Designing an antibody against 2-hydroxychromene-2-carboxylate isomerase

How does the starting design sit on its target? The target is 2-hydroxychromene-2-carboxylate isomerase from Actinomycetota, and the binder is an antibody Fv, a heavy (H:) and a light (L:) variable domain. A structure prediction model produced every structure and binding outcome described here; nothing was measured. Binder residues carry their chain prefix, target residues are called target residues, and numbering runs sequentially along each chain.

The target sequence: MAATLYFDLGSPYVYLAVERLARFDLGDVRLRPVSLGALFKYTGRSSWGLGPDREGGMAEVERRAAEYGLPPVRWPEGWPGNYLRANRACVAAEEAGRLEPFVTTALRLAFVEGADLGGEEAYLEAARLVGLDPEAVRVRIEEQELKDRLREYTDAAHASGVVGVPTVQVGETLFWGDDRLEAAAAAANSSNKGEN

The starting design, heavy then light: VH: QVQLVQSGAEVKKPGSSVKVSCKVSGGTFNEFPFNWVRQAPGQGLEWMGRINANDGNTNYAQKFQGRVTITADESTSTAYMELSSLRSEDTAVYYCARRDDQYVLAIWGQGTMVTVSS VL: DIQMTQSPSSLSASVGDRVTITCQASQDVDFDLNWYQHKPGKAPNLLISDANKLRTGVPSRFSGSGSGTHFTFTISSLQPEDIATYYCQHDEDFLTVTFGQGTKLEIK

Folding the sequences together gives this model.
Amino acid sequence: MAATLYFDLGSPYVYLAVERLARFDLGDVRLRPVSLGALFKYTGRSSWGLGPDREGGMAEVERRAAEYGLPPVRWPEGWPGNYLRANRACVAAEEAGRLEPFVTTALRLAFVEGADLGGEEAYLEAARLVGLDPEAVRVRIEEQELKDRLREYTDAAHASGVVGVPTVQVGETLFWGDDRLEAAAAAANSSNKGEN
Amino acid sequence: QVQLVQSGAEVKKPGSSVKVSCKVSGGTFNEFPFNWVRQAPGQGLEWMGRINANDGNTNYAQKFQGRVTITADESTSTAYMELSSLRSEDTAVYYCARRDDQYVLAIWGQGTMVTVSS
Amino acid sequence: DIQMTQSPSSLSASVGDRVTITCQASQDVDFDLNWYQHKPGKAPNLLISDANKLRTGVPSRFSGSGSGTHFTFTISSLQPEDIATYYCQHDEDFLTVTFGQGTKLEIK
């Protein structure tokens, strides 16, 4: 059964999930960029990075990274910031057939090297590293069609029950969290014998 | 359906204070922050500040910092805005406002006219 | 601290005219921009949320468009009851509320 991973590049949990996708039998996972800021608005929530749980949340992300065998997390200056343009760059990368390498590269720049994806330098470098023209990306992400598409992706995800990222969808079932990948793989495999 | 009902019109002298009340009915009092907005004659809508009723946390617009105090009383389902050191330019209609279940600032009290005159 | 700048500050039009008001945000606010109608003696009335979502019960002659930093509010055919001041508005993370300076609409 095909799986979809909903993500926003500003989320450290998305980084944790993406680095672990290959460890699970999920097949080819479709990546779908969304705006976590919009999901927060739709559900009346806010980032723990802006509240009293910031230090505890950062420590938990660092603990999970170590548990997963990943490099020490290096937090971007000013995290959490505004990642709308970086997420629209994901849509531009999708149009060019480079979405997966762009997402992996951008998340490593952000959470391994501490680059600020709220600034164009970081997400345009991710574009260059994966063979996209940074100037074409810079122009494309300001076009109304691309802004509308990220909103459409976000609203469709929310209509399906997505309230946070990362979320893996298998059929009608949602698995919210980087720590739900094994459960998502089990769900995907429990119906495989009926597919052709 | 949530309704916000405000206290009645007031006439105040310069240098005094005013405290406007906003009572919530038909919904959960502490689920969403209460906002206070005013409009002076010939002026636009001006946000003054807000309170999170669940923990008492407040944010005030810089223009009103030091003169405005916003409080909430869960036992009476009532929010309050107090403005001190009144001047004639504080003559305005004062509104309380709250978010609806779609998290948009759509629920408004009827407004309270405060007139400051010597 | 996001600033909202409306244009024009006032406008006169005839019944039946198409009316357009713009709002410029100082930073990218995505689609998080609302439009209010405010008549003297009444509470502000939310017409449009999230740039272009028409609120229930609001006449279809009202519409909104745009995203990012540039937004447009339109009345397709002005009616006498549309005399009001119109405001764009943005929330920043449920912490602060910002209104544009307003556009006063009058009938010729």
């Amino acid at each position: 059964m095909a799986a979809t991973l909903y993500f926003d590049l500003g989320s450290p949990y998305v980084y944790l999930a993406v680095e672990r996708l290959a460890r699970f039998d999920l097949g080819d996972v479709r990546l779908r960029p969304v705006s976590l800021g919009a999901l927060f608005k739709y559900t009346g929530r806010s980032s723990w990075g802006l509240g009293p749980d910031r230090e505890g949340g950062m420590a938990e992300v660092e603990r999970r990274a170590a548990e997963y065998g990943l490099p020490p997390v290096r937090w971007p200056e000013g995290w959490p910031g505004n990642y709308l343009r970086a997420n629209r760059a994901c849509v531009a990368a999708e149009e060019a057939g480079r979405l997966e390498p762009f997402v992996t590269t951008a998340l490593r720049l952000a959470f391994v090297e501490g680059a600020d994806l709220g600034g164009e330098e970081a997400y345009l470098e991710a574009a260059r590293l994966v063979g996209l023209d940074p100037e074409a990306v810079r122009v494309r992400i300001e076009e109304q069609e691309l802004k509308d598409r990220l909103r459409e992706y976000t609203d469709a995800a929310h209509a399906s029950g997505v309230v946070g990222v990362p979320t893996v969808q298998v059929g009608e079932t949602l698995f919210w969290g980087d720590d739900r990948l094994e459960a998502a793989a089990a769900a995907a495999n429990s119906s495989n014998k009926g597919e052709n | 359906q949530v309704q916000l009902v405000q206290s009645g019109a007031e006439v105040k002298k310069p240098g005094s204070s005013v405290k406007v009340s906003c009572k919530v009915s038909g919904g959960t009092f502490n689920e969403f922050p209460f906002n206070w907005v005013r409009q002076a004659p010939g002026q636009g809508l001006e946000w003054m500040g807000r309170i999170n009723a669940n923990d008492g946390n407040t944010n005030y617009a810089q223009k009103f910092q030091g003169r405005v105090t916003i409080t909430a009383d869960e036992s009476t389902s009532t929010a309050y805005m107090e403005l001190s050191s009144l001047r004639s330019e504080d003559t305005a209609v004062y509104y309380c406002a709250r978010r609806d279940d779609q998290y948009v600032l759509a629920i408004w009290g009827q407004g309270t006219m405060v007139t400051v005159s010597s | 601290d996001i600033q909202m700048t409306q244009s024009p500050s006032s406008l006169s039009a005839s019944v039946g005219d198409r009316v357009t008001i713009t709002c410029q945000a100082s930073q990218d606010v995505d689609f998080d921009l609302n439009w209010y109608q405010h008549k003297p003696g009444k509470a502000p009335n939310l017409l449009i949320s999230d740039a272009n979502k028409l609120r229930t019960g609001v006449p279809s002659r009202f519409s909104g468009s745009g995203s990012g930093t540039h937004f447009t509010f339109t009345i397709s055919s002005l009616q006498p009851e549309d005399i009001a001041t119109y405001y764009c508005q943005h929330d920043e993370d449920f912490l602060t509320v910002t209104f544009g300076q307003g556009t006063k609409l009058e009938i010729k």

The light chain makes most of the modelled contacts, on a surface rich in positive charge. In CDR-L1, L:D28 forms salt bridges with target R85 and R88, L:D30 packs against target L84, L:F31 lies on target K147 and R151, and L:D32 both packs against and salt-bridges target K41. In CDR-L2, the backbone of L:D50 hydrogen-bonds to target R151, L:N52 also hydrogen-bonds to R151, and L:K53 sits near that same arginine with a matching charge. Framework L:S67 hydrogen-bonds to target Q144. In CDR-L3, L:F94 packs on target G44. The heavy chain contributes H:Y103 of CDR-H3, which covers target Y42, T43 and G44. This is the first working design.

1. What happens when two light-chain phenylalanines become tyrosines, L:F31->Y in CDR-L1 and L:F94->Y in CDR-L3? Predicted binding is reduced, so the working design stays as it is. Before the change, L:F31 rests on target K147 and R151, and L:F94 on target G44. The model gives no dependable placement for the new candidate, so its contacts cannot be read. Each tyrosine keeps the ring but adds a polar hydroxyl, which may suit these packed spots less well; the pair cannot be separated.

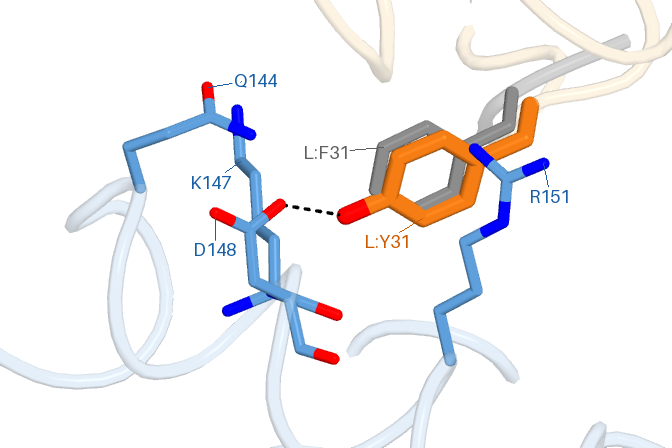
L:F31->Y near target Q144, K147, D148 and R151, with the old side chain in gray, the new one in orange and the target's residues in blue. In every panel, a dashed line is a polar contact in that particular model; the discussion ignores those that don't recur across predictions.

2. Does L:F31->Y fare differently when paired with L:D28->A, also in CDR-L1? The combination is computed to be unfavorable, and neither substitution is kept. L:D28 holds salt bridges with target R85 and R88, and L:F31 packs on target K147 and R151. No trustworthy arrangement emerges for the candidate. Alanine has no charge to offer the two arginines, a likely part of the loss, though the tyrosine may share the blame.

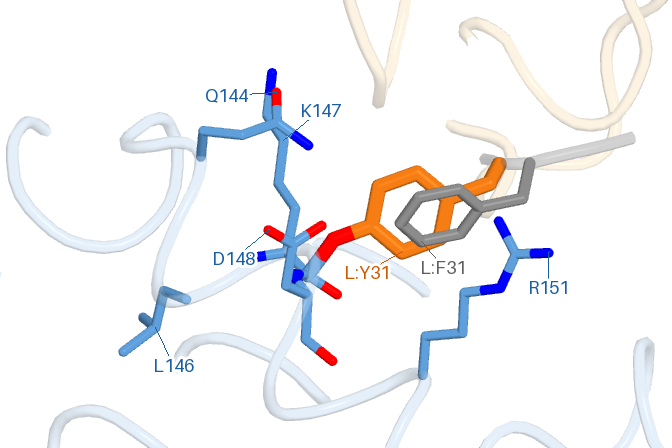
L:F31->Y, shown with target Q144, L146, K147, D148 and R151.

3. What if L:N52->D in CDR-L2 is combined with two heavy-chain substitutions, H:N57->F in CDR-H2 and H:R99->I in CDR-H3? Predicted binding is improved, and all three changes enter the working design. At position 52, a hydrogen bond to target R151 becomes a salt bridge to the same residue. The likely reason is charge: aspartate brings a negative group to a positive arginine. Neither heavy-chain position has a steady target contact before or after, so any contribution from them is unexplained.

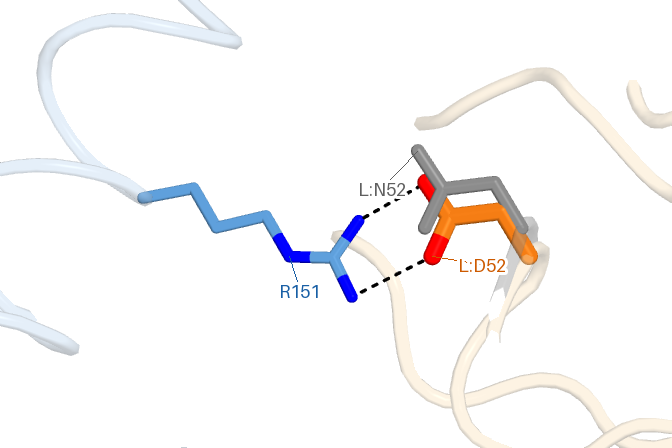
L:N52->D beside target R151.

4. Can the working design accept H:Y103->V in CDR-H3 together with L:D52->Q in CDR-L2? This candidate is computed to be strongly unfavorable, and it is set aside. H:Y103 spreads over target Y42, T43 and G44, while L:D52 salt-bridges target R151. The model does not settle on a reliable pose for the replacements. Valine is smaller and lacks the aromatic ring, and glutamine lacks the charge, so both may cost something; their shares are unknown.

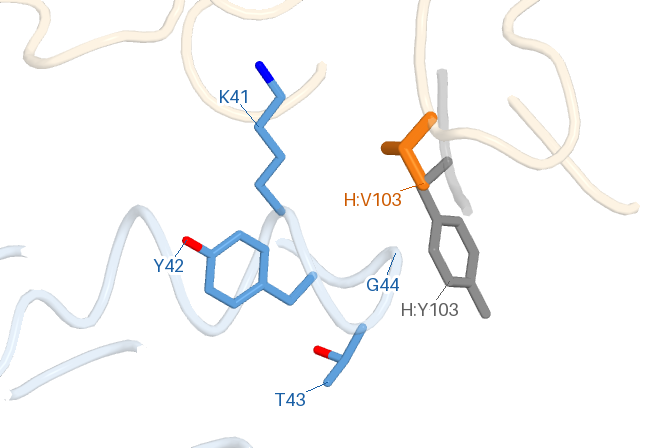
H:Y103->V, with target K41, Y42, T43 and G44.

5. Is there a gain in removing a positive charge near target R151 with L:K53->V in CDR-L2, while lengthening an acid with L:D93->E in CDR-L3? Predicted binding is greatly reduced, and the working design is unchanged. L:K53 sits close to R151 with the same charge, and L:D93 packs on target L50. Easing the repulsion might have been expected to help, yet the candidate has no dependable pose. The contacts do not explain the drop or say which substitution matters more.

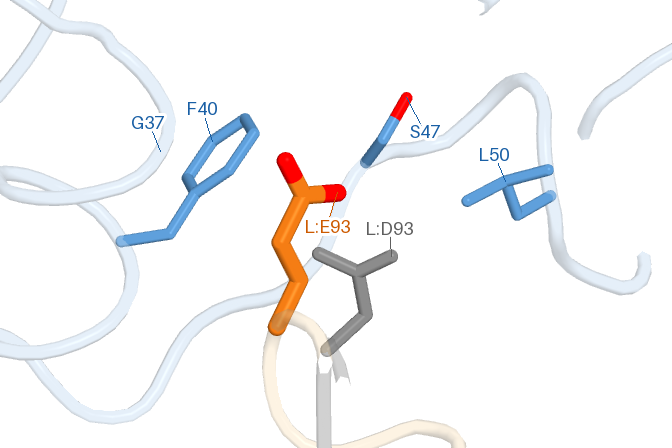
L:D93->E, with target G37, F40, S47 and L50.

6. How does the site respond to L:D32->Y in CDR-L1 with L:D52->E in CDR-L2? The answer is a large loss in predicted binding, and the candidate is dropped. L:D32 had packed on and salt-bridged target K41; L:Y32 packs on target A38 instead. L:E52 no longer holds target R151 steadily, although it keeps the negative charge. The pose shifts, and the L:D50 backbone hydrogen bond to R151 disappears. H:F57 gains packing on target G51 and P52, and H:Y103 on K41. Those new contacts probably do not make up for the lost charge pairing.

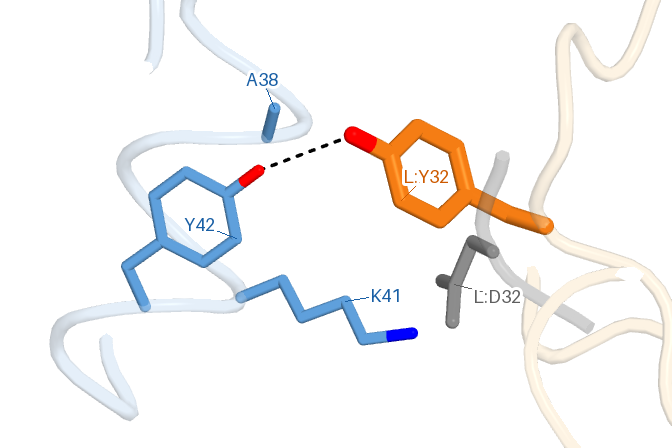
L:D32->Y, drawn with target A38, K41 and Y42.

7. Would an acid at position 31, L:F31->E, suit the nearby basic residues if L:N34->Q, also in CDR-L1, comes with it? Predicted binding is reduced, and the working design stands. L:F31 had packed on target K147 and R151. In the candidate's different pose, L:E31 only grazes target Q144, and the slight touch of L:N34 on target K41 is gone. The opposite charge looks suitable on paper, but no salt bridge appears, and the loss of phenylalanine's nonpolar ring is a plausible cost.

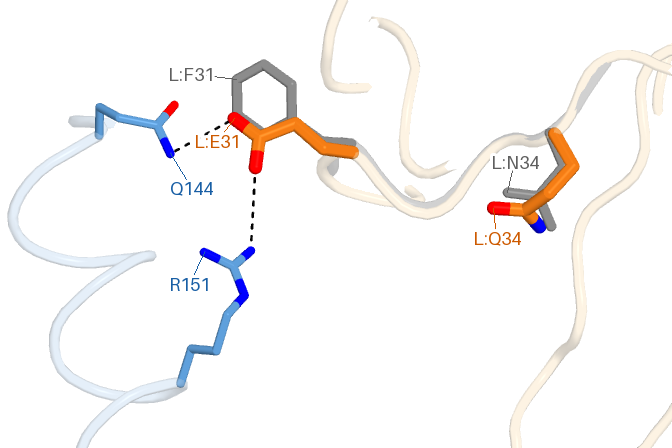
L:F31->E and L:N34->Q, with the old binder laid onto the new pose, near target Q144 and R151.

8. What does L:F31->E do alongside L:D50->V in CDR-L2? The pair is computed to be strongly unfavorable and goes no further. In the working design, L:F31 packs on target K147 and R151, while L:D50 salt-bridges target K41 and hydrogen-bonds to R151 through its backbone. The model offers no reliable picture of what replaces these contacts. Valine is nonpolar and cannot pair with a lysine, which may add to the cost of losing the phenylalanine.

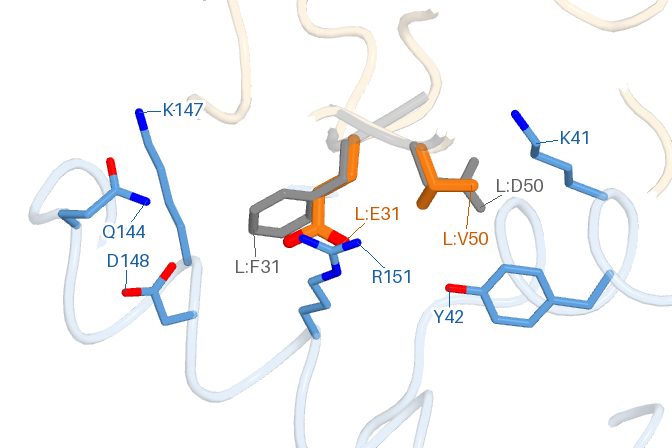
L:F31->E and L:D50->V, with the variant laid onto the earlier design's pose, near target K41, Y42, Q144, K147, D148 and R151.

9. What changes when two aspartates become asparagines, H:D55->N in CDR-H2 and L:D93->N in CDR-L3? Predicted binding is improved, and both substitutions join the working design. L:N93 still packs on target L50, as L:D93 did, and H:55 has no steady target contact either way. Nearby, H:F57 now packs on target P52. L:D93 made no salt bridge, so its charge may be dispensable there, but the contacts only partly account for the gain.

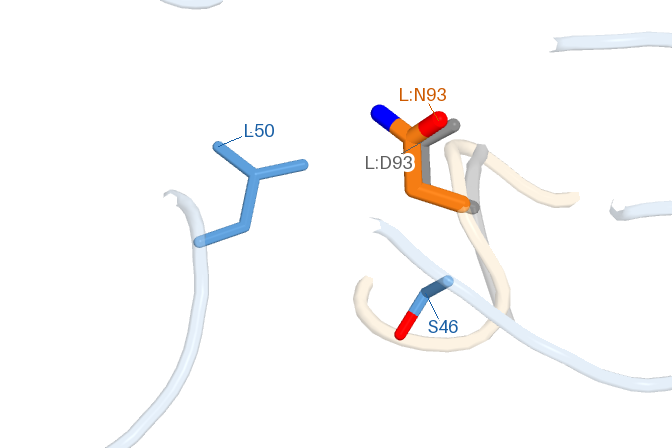
L:D93->N, with target S46 and L50.

10. Do larger aromatics help the heavy chain, with H:F57->W in CDR-H2 and H:V104->F in CDR-H3, joined by L:N34->D in CDR-L1? Predicted binding is essentially unchanged, so none of the three is adopted. H:W57 loses the packing on target P52 that H:F57 had, while H:F104 packs on target K41, which H:V104 only grazed. L:D34 touches K41 as lightly as L:N34 did. One nonpolar contact gained for one lost may explain the near balance.

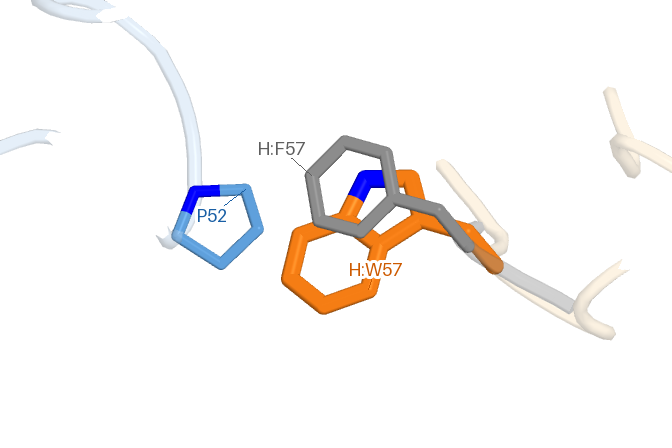
H:F57->W beside target P52.

11. Can arginines find partners here, through H:Y103->R in CDR-H3 and L:N93->R in CDR-L3, with H:F57->I in CDR-H2? The candidate is computed to be unfavorable and is not carried forward. L:R93 keeps its packing on target L50 and adds side-chain hydrogen bonds to the backbone of target P80 and G81. Elsewhere there are losses: H:R103 packs on target K41 and G44 but leaves Y42 and T43, H:I57 lets go of P52, and L:F94 leaves G44. Setting a positive arginine against a positive lysine is a likely weakness.

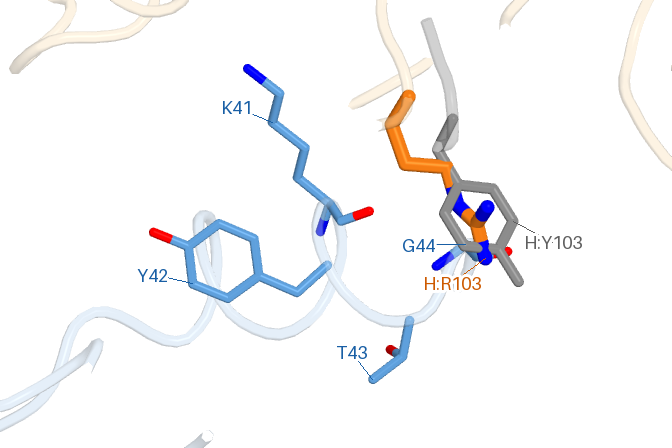
H:Y103->R, with target K41, Y42, T43 and G44.

12. What if three contact residues change together, H:Y103->Q in CDR-H3 with L:D28->T and L:D30->Y in CDR-L1? Predicted binding falls steeply, and the working design holds. H:Y103 packs on target Y42, T43 and G44. L:D28 salt-bridges target R88, packs on L84 and hydrogen-bonds to N82 through its backbone, while L:D30 packs on L84. The replacements have no dependable placement. Glutamine lacks an aromatic ring and threonine lacks a charge, so both may hurt, but the three effects cannot be divided.

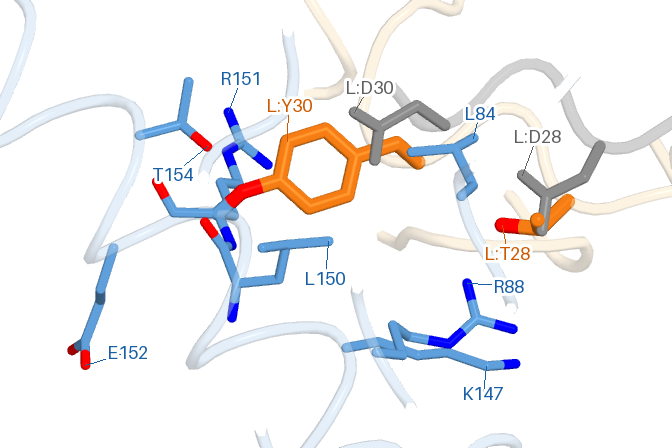
L:D28->T and L:D30->Y, with target residues including L84, R88, K147 and R151.

13. Could nonpolar side chains do the work instead, with H:Y103->P in CDR-H3 and L:D30->L and L:F31->L in CDR-L1? This candidate is computed to be strongly unfavorable, and the working design is retained. The residues replaced are H:Y103, on target Y42, T43 and G44; L:D30, on target L84; and L:F31, on target K147 and R151. Again the model commits to no clear pose. Proline and leucine are nonpolar but not aromatic, so losing two rings is a reasonable, unproven explanation.

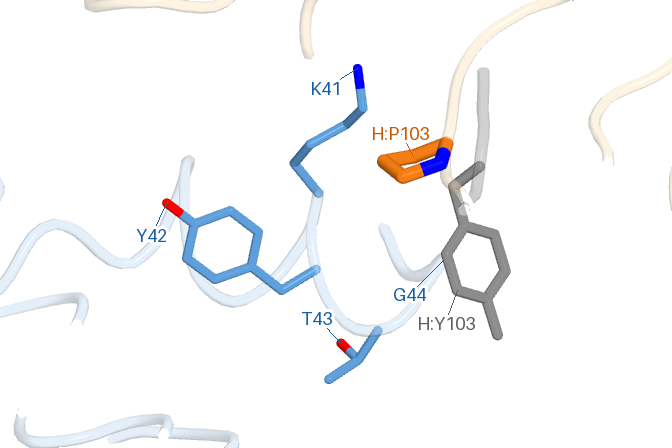
H:Y103->P, with the variant laid onto the earlier design's pose, near target K41, Y42, T43 and G44.

14. Is the charge at position 50 needed, given L:D50->Q in CDR-L2 with L:V29->I in CDR-L1? The pair is computed to be favorable, and both substitutions are adopted. L:Q50 gives up the salt bridge to target K41 but keeps the backbone hydrogen bond to target R151. L:I29 grazes target L84 just as L:V29 did. The backbone of L:D91 gains a hydrogen bond to K41, while H:F57 loses P52 and L:L95 loses L50. With L:D32 also pairing with K41, the second acid may be expendable.

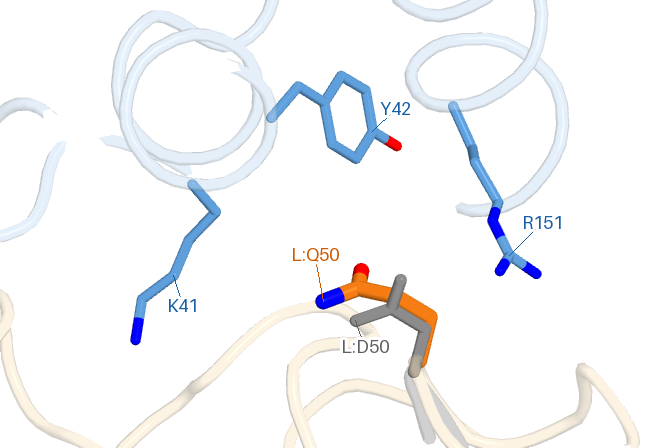
L:D50->Q, with target K41, Y42 and R151.

Which design finishes best? It is the working design after that last change, with predicted binding far better than the start. It carries H:D55->N, H:N57->F, H:R99->I, L:V29->I, L:D50->Q, L:N52->D and L:D93->N.

The final design, heavy then light: VH: QVQLVQSGAEVKKPGSSVKVSCKVSGGTFNEFPFNWVRQAPGQGLEWMGRINANNGFTNYAQKFQGRVTITADESTSTAYMELSSLRSEDTAVYYCARIDDQYVLAIWGQGTMVTVSS VL: DIQMTQSPSSLSASVGDRVTITCQASQDIDFDLNWYQHKPGKAPNLLISQADKLRTGVPSRFSGSGSGTHFTFTISSLQPEDIATYYCQHDENFLTVTFGQGTKLEIK

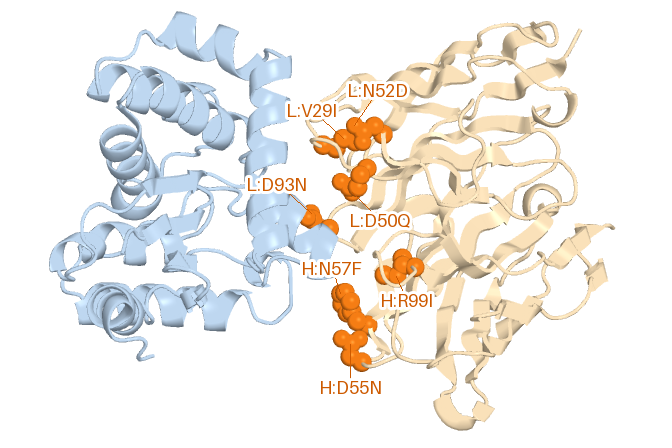
The whole final complex, with the target in pale blue, the binder in pale orange and the side chains that differ from the start as orange spheres.

What does this target want from a binder? The predictions favor acids placed against its basic residues: L:D28 for target R88, L:D32 for K41 and L:D52 for R151. At position 52, aspartate is preferred so far; glutamine and glutamate both appear in losing candidates, though always with other changes. Position 50 tolerates glutamine, whose backbone still reaches R151, while valine appears only in a poor pairing.

The predictions also favor aromatic side chains at H:Y103, over target Y42, T43 and G44, and at L:F31, over K147 and R151. Every replacement tried at either place lost, but always in company. L:F94 is best left alone on similar, thinner evidence, and L:D30 likewise. At L:93, a neutral asparagine against L50 looks suitable, whereas glutamate and arginine appear in losing sets.

What is best avoided? Mainly, stripping the acids at L:28 and L:32, trading the key aromatics for smaller or charged groups, and assuming that any opposite charge will find its partner. Removing L:K53 merely because it sits near R151 also finds no support. The heavy-chain changes at 55, 57 and 99 travel with improvements, but their separate value remains open.